# Changing a nanobody against a sulfate transporter

The target is a sulfate transporter from Micrococcales.

Target sequence: MTDDPYTALGGGEPGAVQVLEVDGATHVVLSGEVDSDLARDLAHATKHAVAAGLPVVVDTRRVTFMDSAGLAFLARLSAQGTRRVRVVVGHPTVAFLLEVTGMGDAVDVVDVTGATA

Starting nanobody, numbered sequentially along its chain: DVQLVESGGGLVQAGGSLRLSCAASGFTFSDYIMYWGRQAPGKGREWVSGISEDGSRTAYASSVKGRFTISRDNAKNTLYLQMNNLKPEDTALYYCARKDPKNIVGGKDYWGQGTQVTVSS

A model of the two together, with the target as the first chain:
Amino acid sequence: MTDDPYTALGGGEPGAVQVLEVDGATHVVLSGEVDSDLARDLAHATKHAVAAGLPVVVDTRRVTFMDSAGLAFLARLSAQGTRRVRVVVGHPTVAFLLEVTGMGDAVDVVDVTGATA
Amino acid sequence: DVQLVESGGGLVQAGGSLRLSCAASGFTFSDYIMYWGRQAPGKGREWVSGISEDGSRTAYASSVKGRFTISRDNAKNTLYLQMNNLKPEDTALYYCARKDPKNIVGGKDYWGQGTQVTVSS
Repeated sequence: MTDDPYTALGGGEPGAVQVLEVDGATHVVLSGEVDSDLARDLAHATKHAVAAGLPVVVDTRRVTFMDSAGLAFLARLSAQGTRRVRVVVGHPTVAFLLEVTGMGDAVDVVDVTGATA
Repeated sequence: DVQLVESGGGLVQAGGSLRLSCAASGFTFSDYIMYWGRQAPGKGREWVSGISEDGSRTAYASSVKGRFTISRDNAKNTLYLQMNNLKPEDTALYYCARKDPKNIVGGKDYWGQGTQVTVSS
């Protein structure tokens, strides 16, 4: 990763969504730039997580940018599930957006910003 | 129609300061969360700083915390970014953005055209 001369430390990757099942939970791992270009992938992740019926963890630690499309995903996922979604927050951008939009009341937040130093 | 027009960019030596402005029109500025982003050539977009509607809450990317200060003047419909102790890695096109309000369906932000900041060593 760091041998790319154009990459800033910890940032600048294209957006991606990965869905994993680990330890009896569905993990939706977001990375890079999360915007409306990911809408299809986010919708697929939502359908997968709802169909699995497991506890859901959204991991945002690798997110470098997130706009309202990311918040819309969290809201929709939270509304369609039977359990509160857990959101792992490792970047102050995501923490800020959850706080000021009130979305933090709809999800369980695990804020690890700065813990990975 | 919504307009966001950034200004205040330029060429500055490392350690220097710049103040960016973003003039907003076409919407009720005080109703919206606003933020600054930046994009360096060949790199992805980076969120820099955000501010709540009334200015009471702010947040910063770790790379700029302690050096940059976001503020807003709702009477003048203007968003600001004070940048101190600039570093070459701060070189980027800086843009302001209006976050889509609480209507989450659709989830679309609006951006300005940006103002270039170039920091020489």

Every structure and binding outcome here comes from computation, not from measurement.

## I33A

Ile33, in the binder's CDR1 loop, rests against target Phe96 and Val100. Does shortening it to alanine reduce affinity?

Prediction: Yes, it reduces the computed affinity, and the starting design remains the baseline. The variant cannot be placed reliably on the target. Alanine is probably too short to cover this hydrophobic patch.

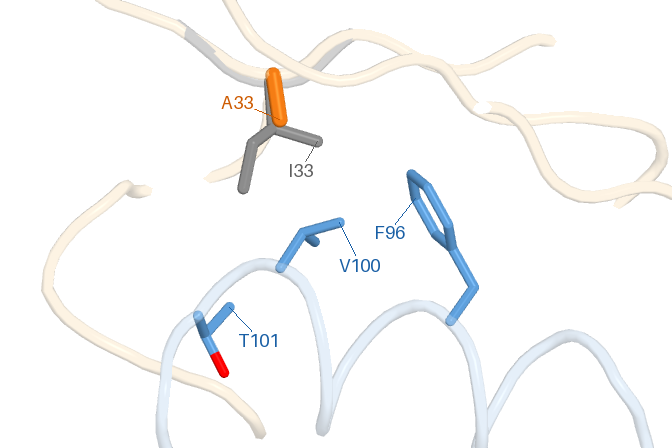
I33A laid onto the earlier pose, with the old side chain gray, the new one orange, and target Phe96, Val100 and Thr101 blue. The close-ups each come from a single predicted structure, whose polar contacts are dashed; the description keeps to bonds found in a majority of the models.

## K99I

Lys99 in CDR3 hydrogen-bonds to target Ser68 and lies against Leu71 and Leu97. Is isoleucine here expected to increase affinity?

Prediction: Yes, an increase is expected, and K99I enters the baseline. Ile99 keeps only the contact with target Leu71. Removing a charge from beside the leucines may be worth more than the lost hydrogen bond.

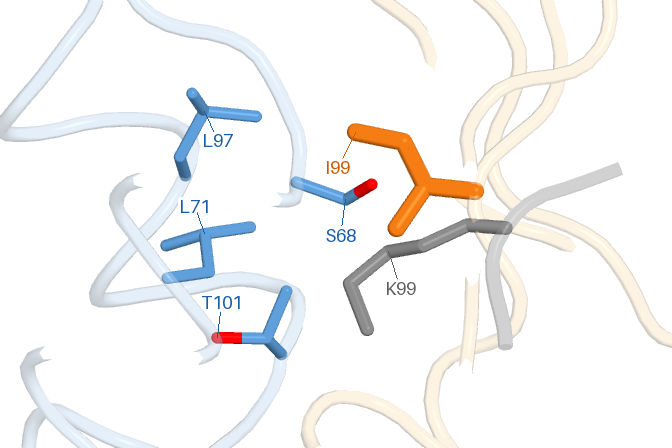
K99I among target Ser68, Leu71, Leu97 and Thr101.

## I51V

Ile51 in CDR2 only grazes target Phe96. Tighter or looser binding after a change to valine?

Prediction: Neither, really, so the baseline keeps isoleucine. Valine grazes the same ring, suggesting that the missing methyl group does little at the interface.

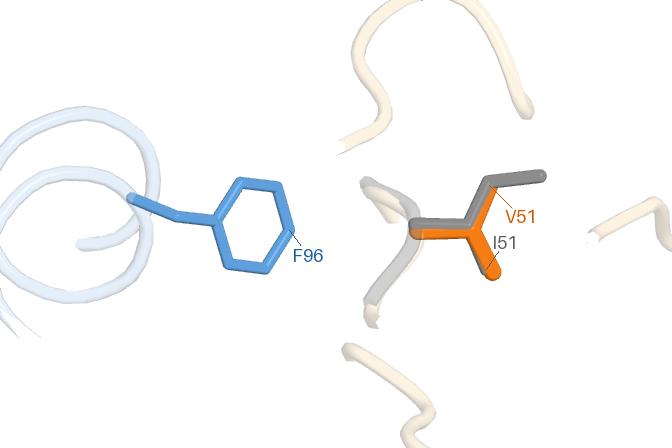
I51V near target Phe96.

## I33W

In the baseline, binder Ile33 contacts target Phe96, Val100 and Thr101. With tryptophan there, which word fits the binding: stronger or weaker?

Prediction: Weaker, and Ile33 stays. Trp33 keeps target Val100 and Thr101 but loses Phe96, while binder Tyr95 and Ile104 pick up target Tyr6 and Ala72, respectively. The broad, rigid ring probably fits this patch less well than a compact aliphatic group.

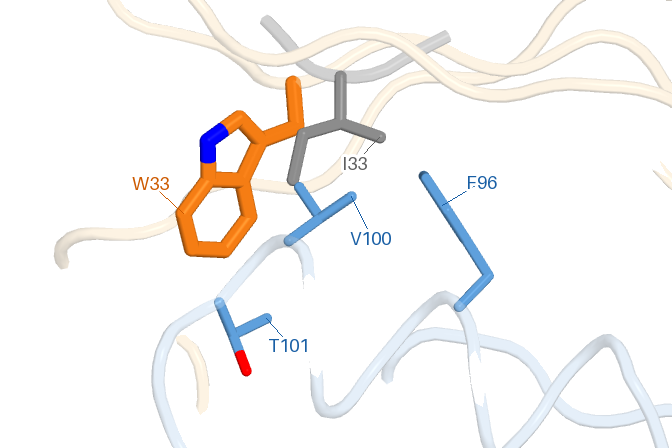
I33W beside target Phe96, Val100 and Thr101.

## G50T

Gly50 in CDR2 hardly reaches target Phe96. Can you order the threonine variant without worrying about losing binding?

Prediction: No, modelled binding drops, so glycine remains. Thr50 now presses on target Phe96, and binder Ile104 meets target Ala72. Added contacts do not explain the loss, though the branched side chain may crowd the site.

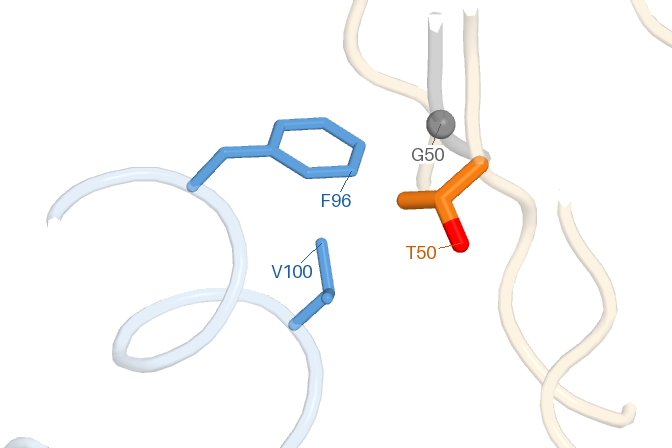
G50T with target Phe96 and Val100.

## P101V/D109K

In CDR3, Pro101 brushes target Thr101. Binder Asp109 hydrogen-bonds to target Ser68 and sits against the similarly charged Asp67. Does changing them to valine and lysine reduce affinity?

Prediction: No, computed affinity stays about level, and neither change is kept. The binder shifts: Val101 contacts target Leu71 and Thr101, while Lys109 loses the Ser68 bonds and only skims target Asp35, Ser36 and Asp67. Binder Tyr35 bonds to the backbone of target Met66 and replaces binder Trp47 on Phe96. Gains and losses may cancel.

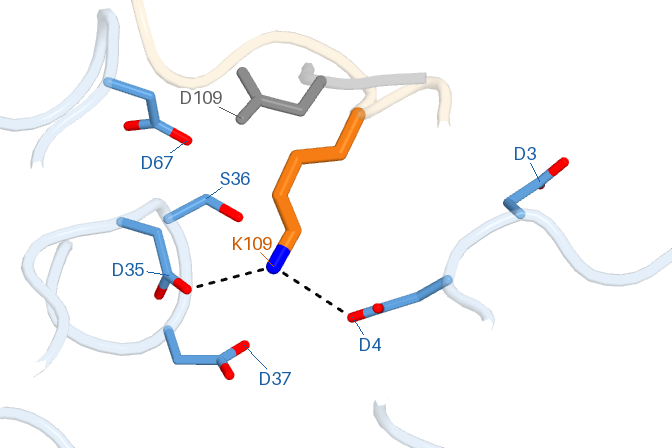
D109K, with the old binder laid onto the new pose, near target Asp35, Ser36, Asp37 and Asp67.

## K102R

Lys102 in CDR3 makes no lasting contact with the target. Is arginine expected to increase affinity?

Prediction: No; no change is expected, and the baseline stands. Arg102 also finds no steady partner, so exchanging positive side chains here probably matters little.

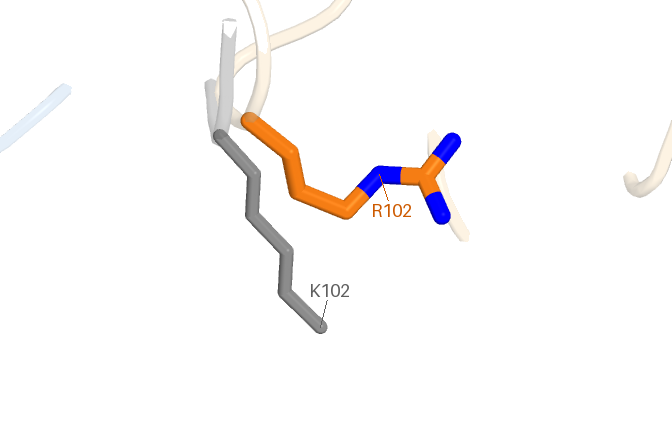
K102R, with no target residue close enough to draw.

## I99Y/V105I

Binder Ile99 touches target Leu71. Val105, also in CDR3, lies against target Ala75 and Arg76, with a backbone hydrogen bond to the latter. Tighter or looser binding with tyrosine at 99 and isoleucine at 105?

Prediction: Tighter, and both changes join the baseline. Tyr99 spans target Asp67, Ser68 and Leu97, and the backbone of binder Asp100 gains a hydrogen bond to Ser68. Ile105 has no stable contact, and binder Ile104 leaves target Leu71 and Thr101. Tyrosine plausibly suits this partly polar, partly hydrophobic surface, but the variant cannot separate the two changes.

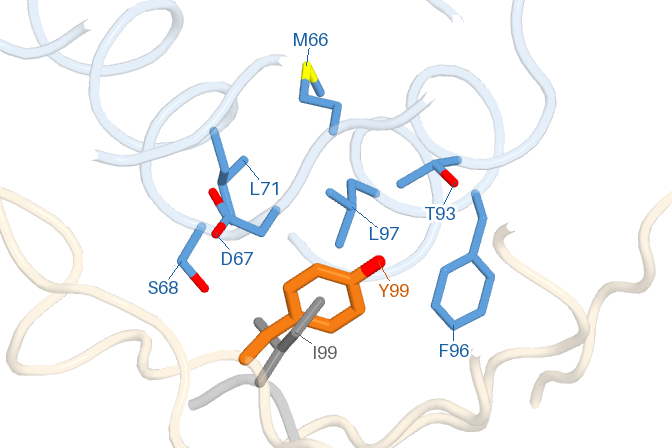
I99Y amid target residues including Asp67, Ser68, Leu71 and Leu97.

## Y99L

Binder Tyr99 lies across target Asp67, Ser68 and Leu97. Pick the word for binding with leucine in its place: stronger or weaker?

Prediction: Weaker, so tyrosine stays. Leu99 contacts target Ser68 and Leu71, but binder Asp100 loses its bond to Ser68. Binder Tyr35 and Trp47 also leave target Phe65 and Pro92, respectively. Tyrosine may help position its neighbors as well as making its own contacts.

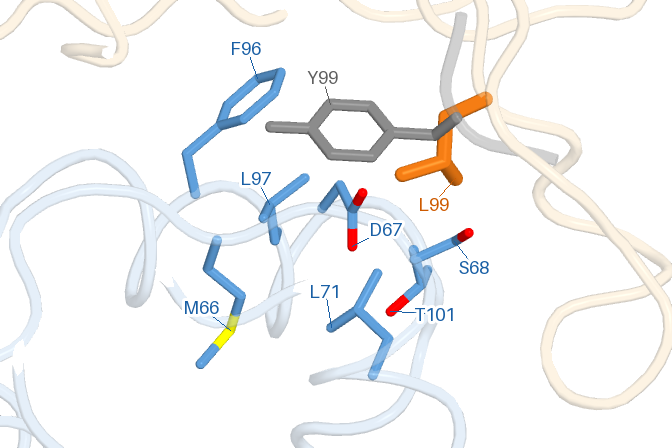
Y99L with target residues including Asp67, Ser68, Leu71 and Leu97.

## Y35L/I105Q

Tyr35 in CDR1 leans on target Phe65, while binder Ile105 has no regular partner. Can you swap in leucine and glutamine without risking binding?

Prediction: No, binding is expected to drop, and neither change is kept. Leu35 contacts target Leu97, and Gln105 remains unengaged. The pose shifts, moving binder Trp47 from target Pro92 and Phe96 to Phe65 and Met66. Losing the ring at 35 could drive this rearrangement, though that change is not tested alone.

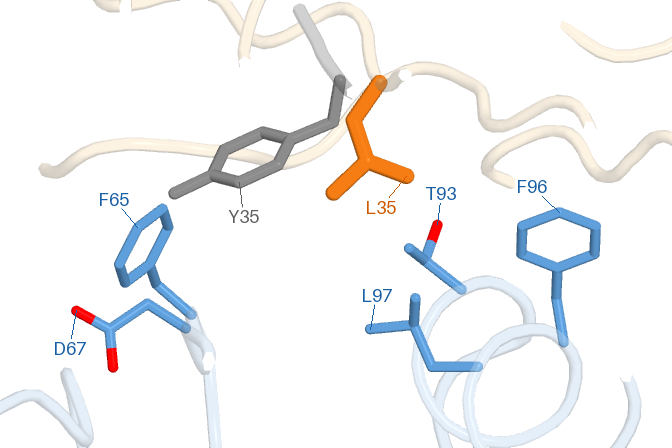
Y35L among target Phe65, Asp67, Thr93, Phe96 and Leu97.

## Y99F/I104L

Binder Tyr99 contacts target Asp67, Ser68 and Leu97, while binder Ile104 lightly touches target Ser68, Ala69 and Ala72. Does changing them to phenylalanine and leucine reduce affinity?

Prediction: Yes, predicted affinity falls, and the baseline holds. Phe99 keeps the same partners, the Leu104 backbone bonds to target Arg76, and binder Asp109 no longer packs against target Ser68. The missing hydroxyl, the altered loop or both could be responsible.

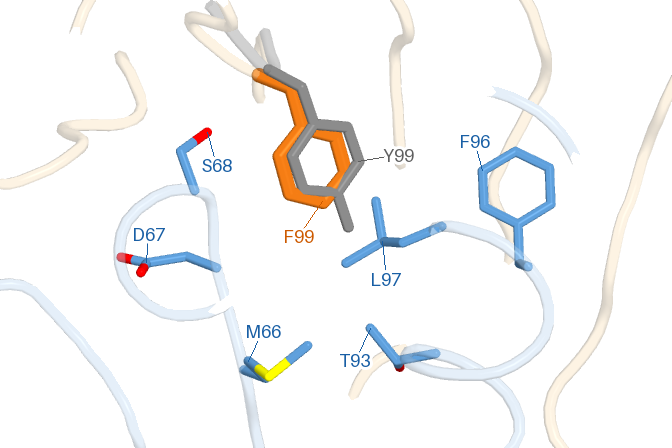
Y99F beside target residues including Asp67, Ser68 and Leu97.

## A59I

Ala59 in CDR2 sits against target Phe96. Is the larger isoleucine expected to increase affinity?

Prediction: No; a large decrease is expected, and alanine stays. Ile59 reaches target Pro92 as well as Phe96, but binder Trp47 loses Pro92 and binder Ser52 loses target Val100. The added bulk probably props apart surfaces that otherwise fit closely.

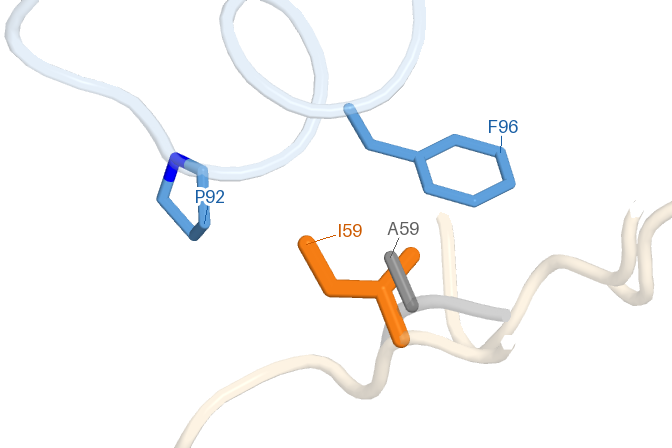
A59I against target Pro92 and Phe96.

## Y99V

Valine replaces binder Tyr99, whose partners are target Asp67, Ser68 and Leu97. Tighter or looser binding?

Prediction: Looser, leaving the baseline unchanged. Val99 scarcely reaches target Leu71 and Leu97. Binder Ile104 and Ile105 gain contacts, but, as with leucine, binder Asp100 loses its bond to target Ser68 and binder Tyr35 leaves target Phe65. Valine seems too small to stand in for the ring.

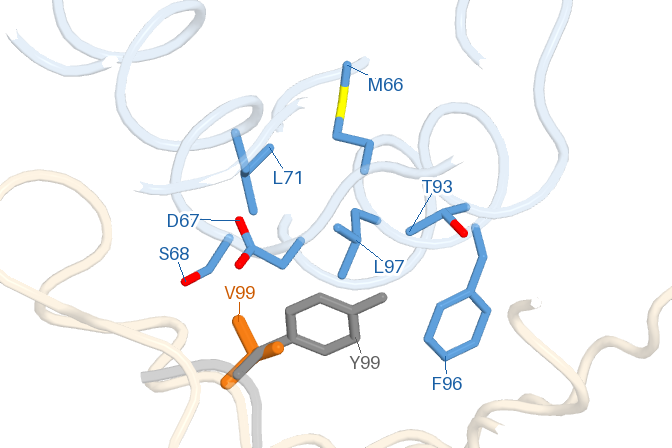
Y99V near target residues including Asp67, Ser68, Leu71 and Leu97.

## S52V

Ser52 in CDR2 touches target Val100. Is the valine variant's binding better described as stronger or weaker?

Prediction: Weaker, so serine remains. Val52 still touches target Val100, but binder Ile33 no longer does. The branched side chain may displace a useful neighbor.

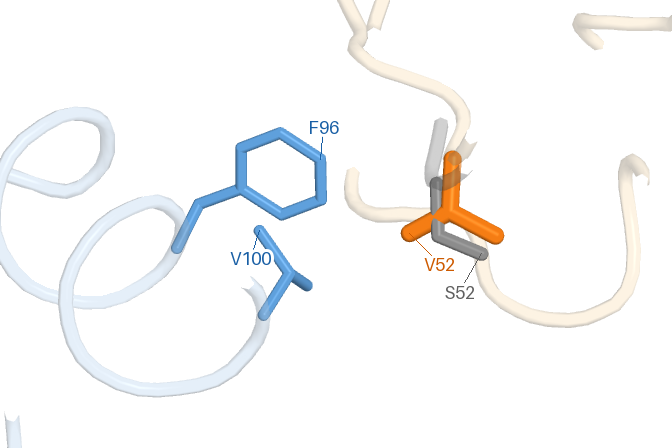
S52V with target Phe96 and Val100.

## S52M

Methionine, long and flexible, replaces binder Ser52 beside target Val100. Can you order this variant without fear of losing binding?

Prediction: No, modelled binding drops, and the change is set aside. Met52 keeps target Val100, while binder Asp109 loses its packing against target Ser68. The contacts give no clear cause, but both replacements suggest that position 52 favors something small or polar.

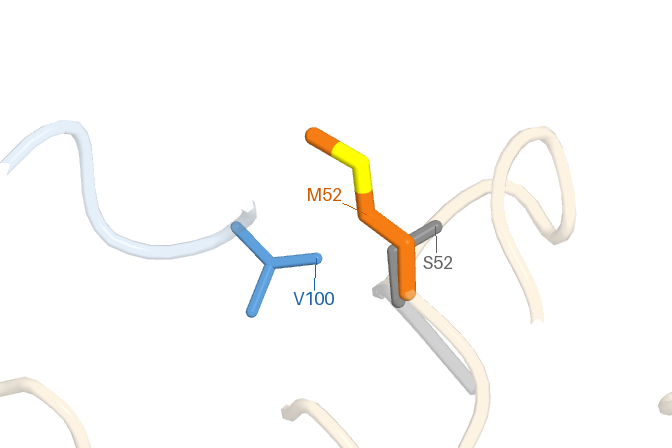
S52M next to target Val100.

## D109T

Binder Asp109 lies close to the negative charge of target Asp67 and hydrogen-bonds to both the backbone and side chain of target Ser68. Does neutral threonine reduce affinity?

Prediction: Yes, computed affinity falls sharply, so aspartate stays. Thr109 merely brushes target Ser68, and binder Tyr35, Ser52 and Tyr99 lose target Phe65, Val100 and Asp67, respectively. The hydrogen bonds apparently outweigh any repulsion between the aspartates.

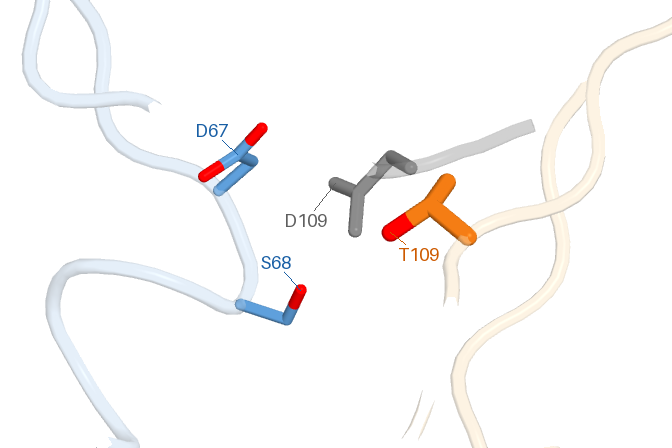
D109T beside target Asp67 and Ser68.

## T58D

Thr58 in CDR2 makes only glancing contact with target Phe96. Is aspartate expected to increase affinity?

Prediction: Yes, an increase is expected, and T58D joins the baseline. Asp58 touches target Phe96 just as lightly, so the contacts do not explain the gain. An effect on local charge or loop shape is possible.

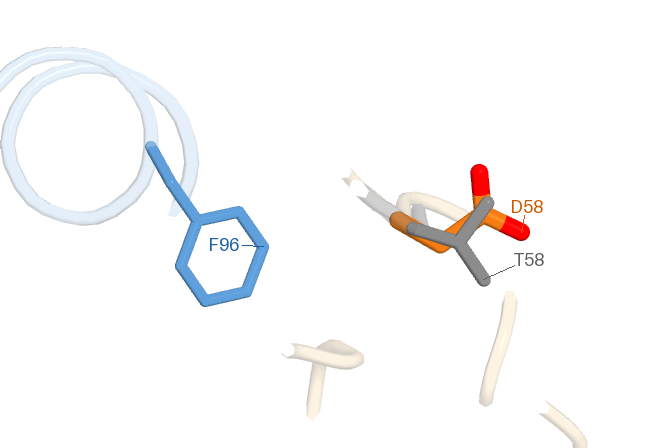
T58D near target Phe96.

## S52M/D109S

Binder Ser52 contacts target Val100, and binder Asp109 rests against target Asp67 while bonding to Ser68. Tighter or looser binding with methionine at 52 and serine at 109?

Prediction: Much looser, and the baseline stands. No dependable bound structure emerges, so new contacts cannot be read. S52M is already unfavorable alone, and serine may be too short to preserve the bonds to target Ser68, but each change's share is unknown.

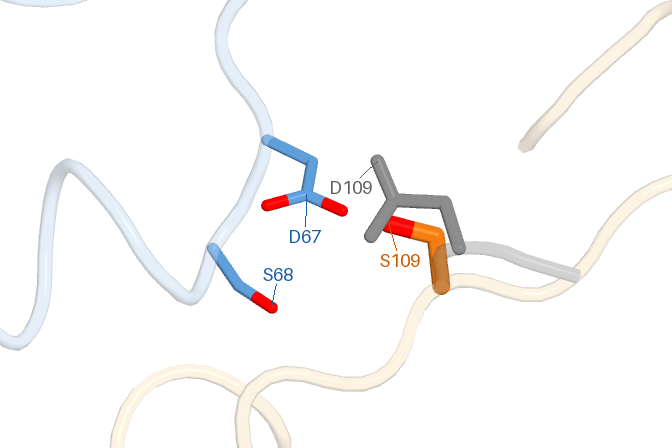
D109S with target Asp67 and Ser68.

## T58D/K99Y/V105I

The best design carries these three changes and is predicted to bind far better than the starting nanobody, with a confidently modelled interface.

Final sequence: DVQLVESGGGLVQAGGSLRLSCAASGFTFSDYIMYWGRQAPGKGREWVSGISEDGSRDAYASSVKGRFTISRDNAKNTLYLQMNNLKPEDTALYYCARYDPKNIIGGKDYWGQGTQVTVSS

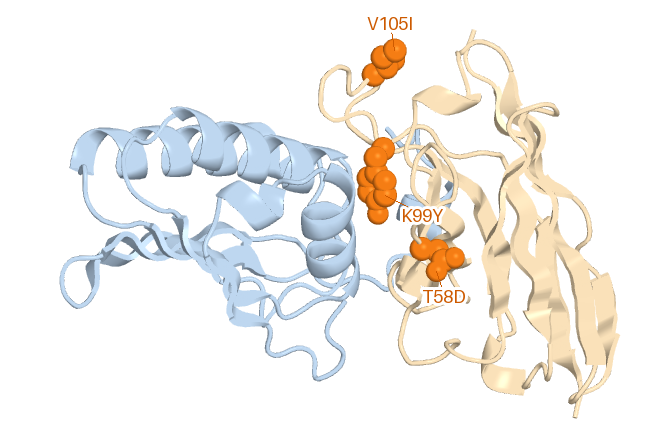
The final complex, with the target pale blue, the binder pale orange and the T58D/K99Y/V105I side chains as orange spheres.

## What this target wants from a binder

Along the target helix bearing Phe96 and Val100, the predictions favor a close fit from binder Ile33, Trp47 and Arg57, with small residues around them: Gly50, Ser52 and especially Ala59. Enlarging any of those three lowers predicted binding, even when the new side chain gains contacts. At position 33, a medium aliphatic side chain does better than a tiny or bulky one.

Around target Asp67 and Ser68, the predictions favor tyrosine at binder position 99 and a hydrogen-bonding aspartate at 109. Nearby, binder Tyr35 rests its ring on target Phe65. In the final model, binder Arg45 forms salt bridges with target Glu33 and Asp35, and binder Lys108 with target Asp35 and Asp37. Positive charge appears to suit that acidic stretch, though neither position is varied. Binder Asp58 is also favored, for reasons the contacts leave open.

The predictions argue against crowding the Phe96 patch, trading binder Tyr99 for a smaller aliphatic residue, or removing binder Asp109 merely because a like charge sits beside it.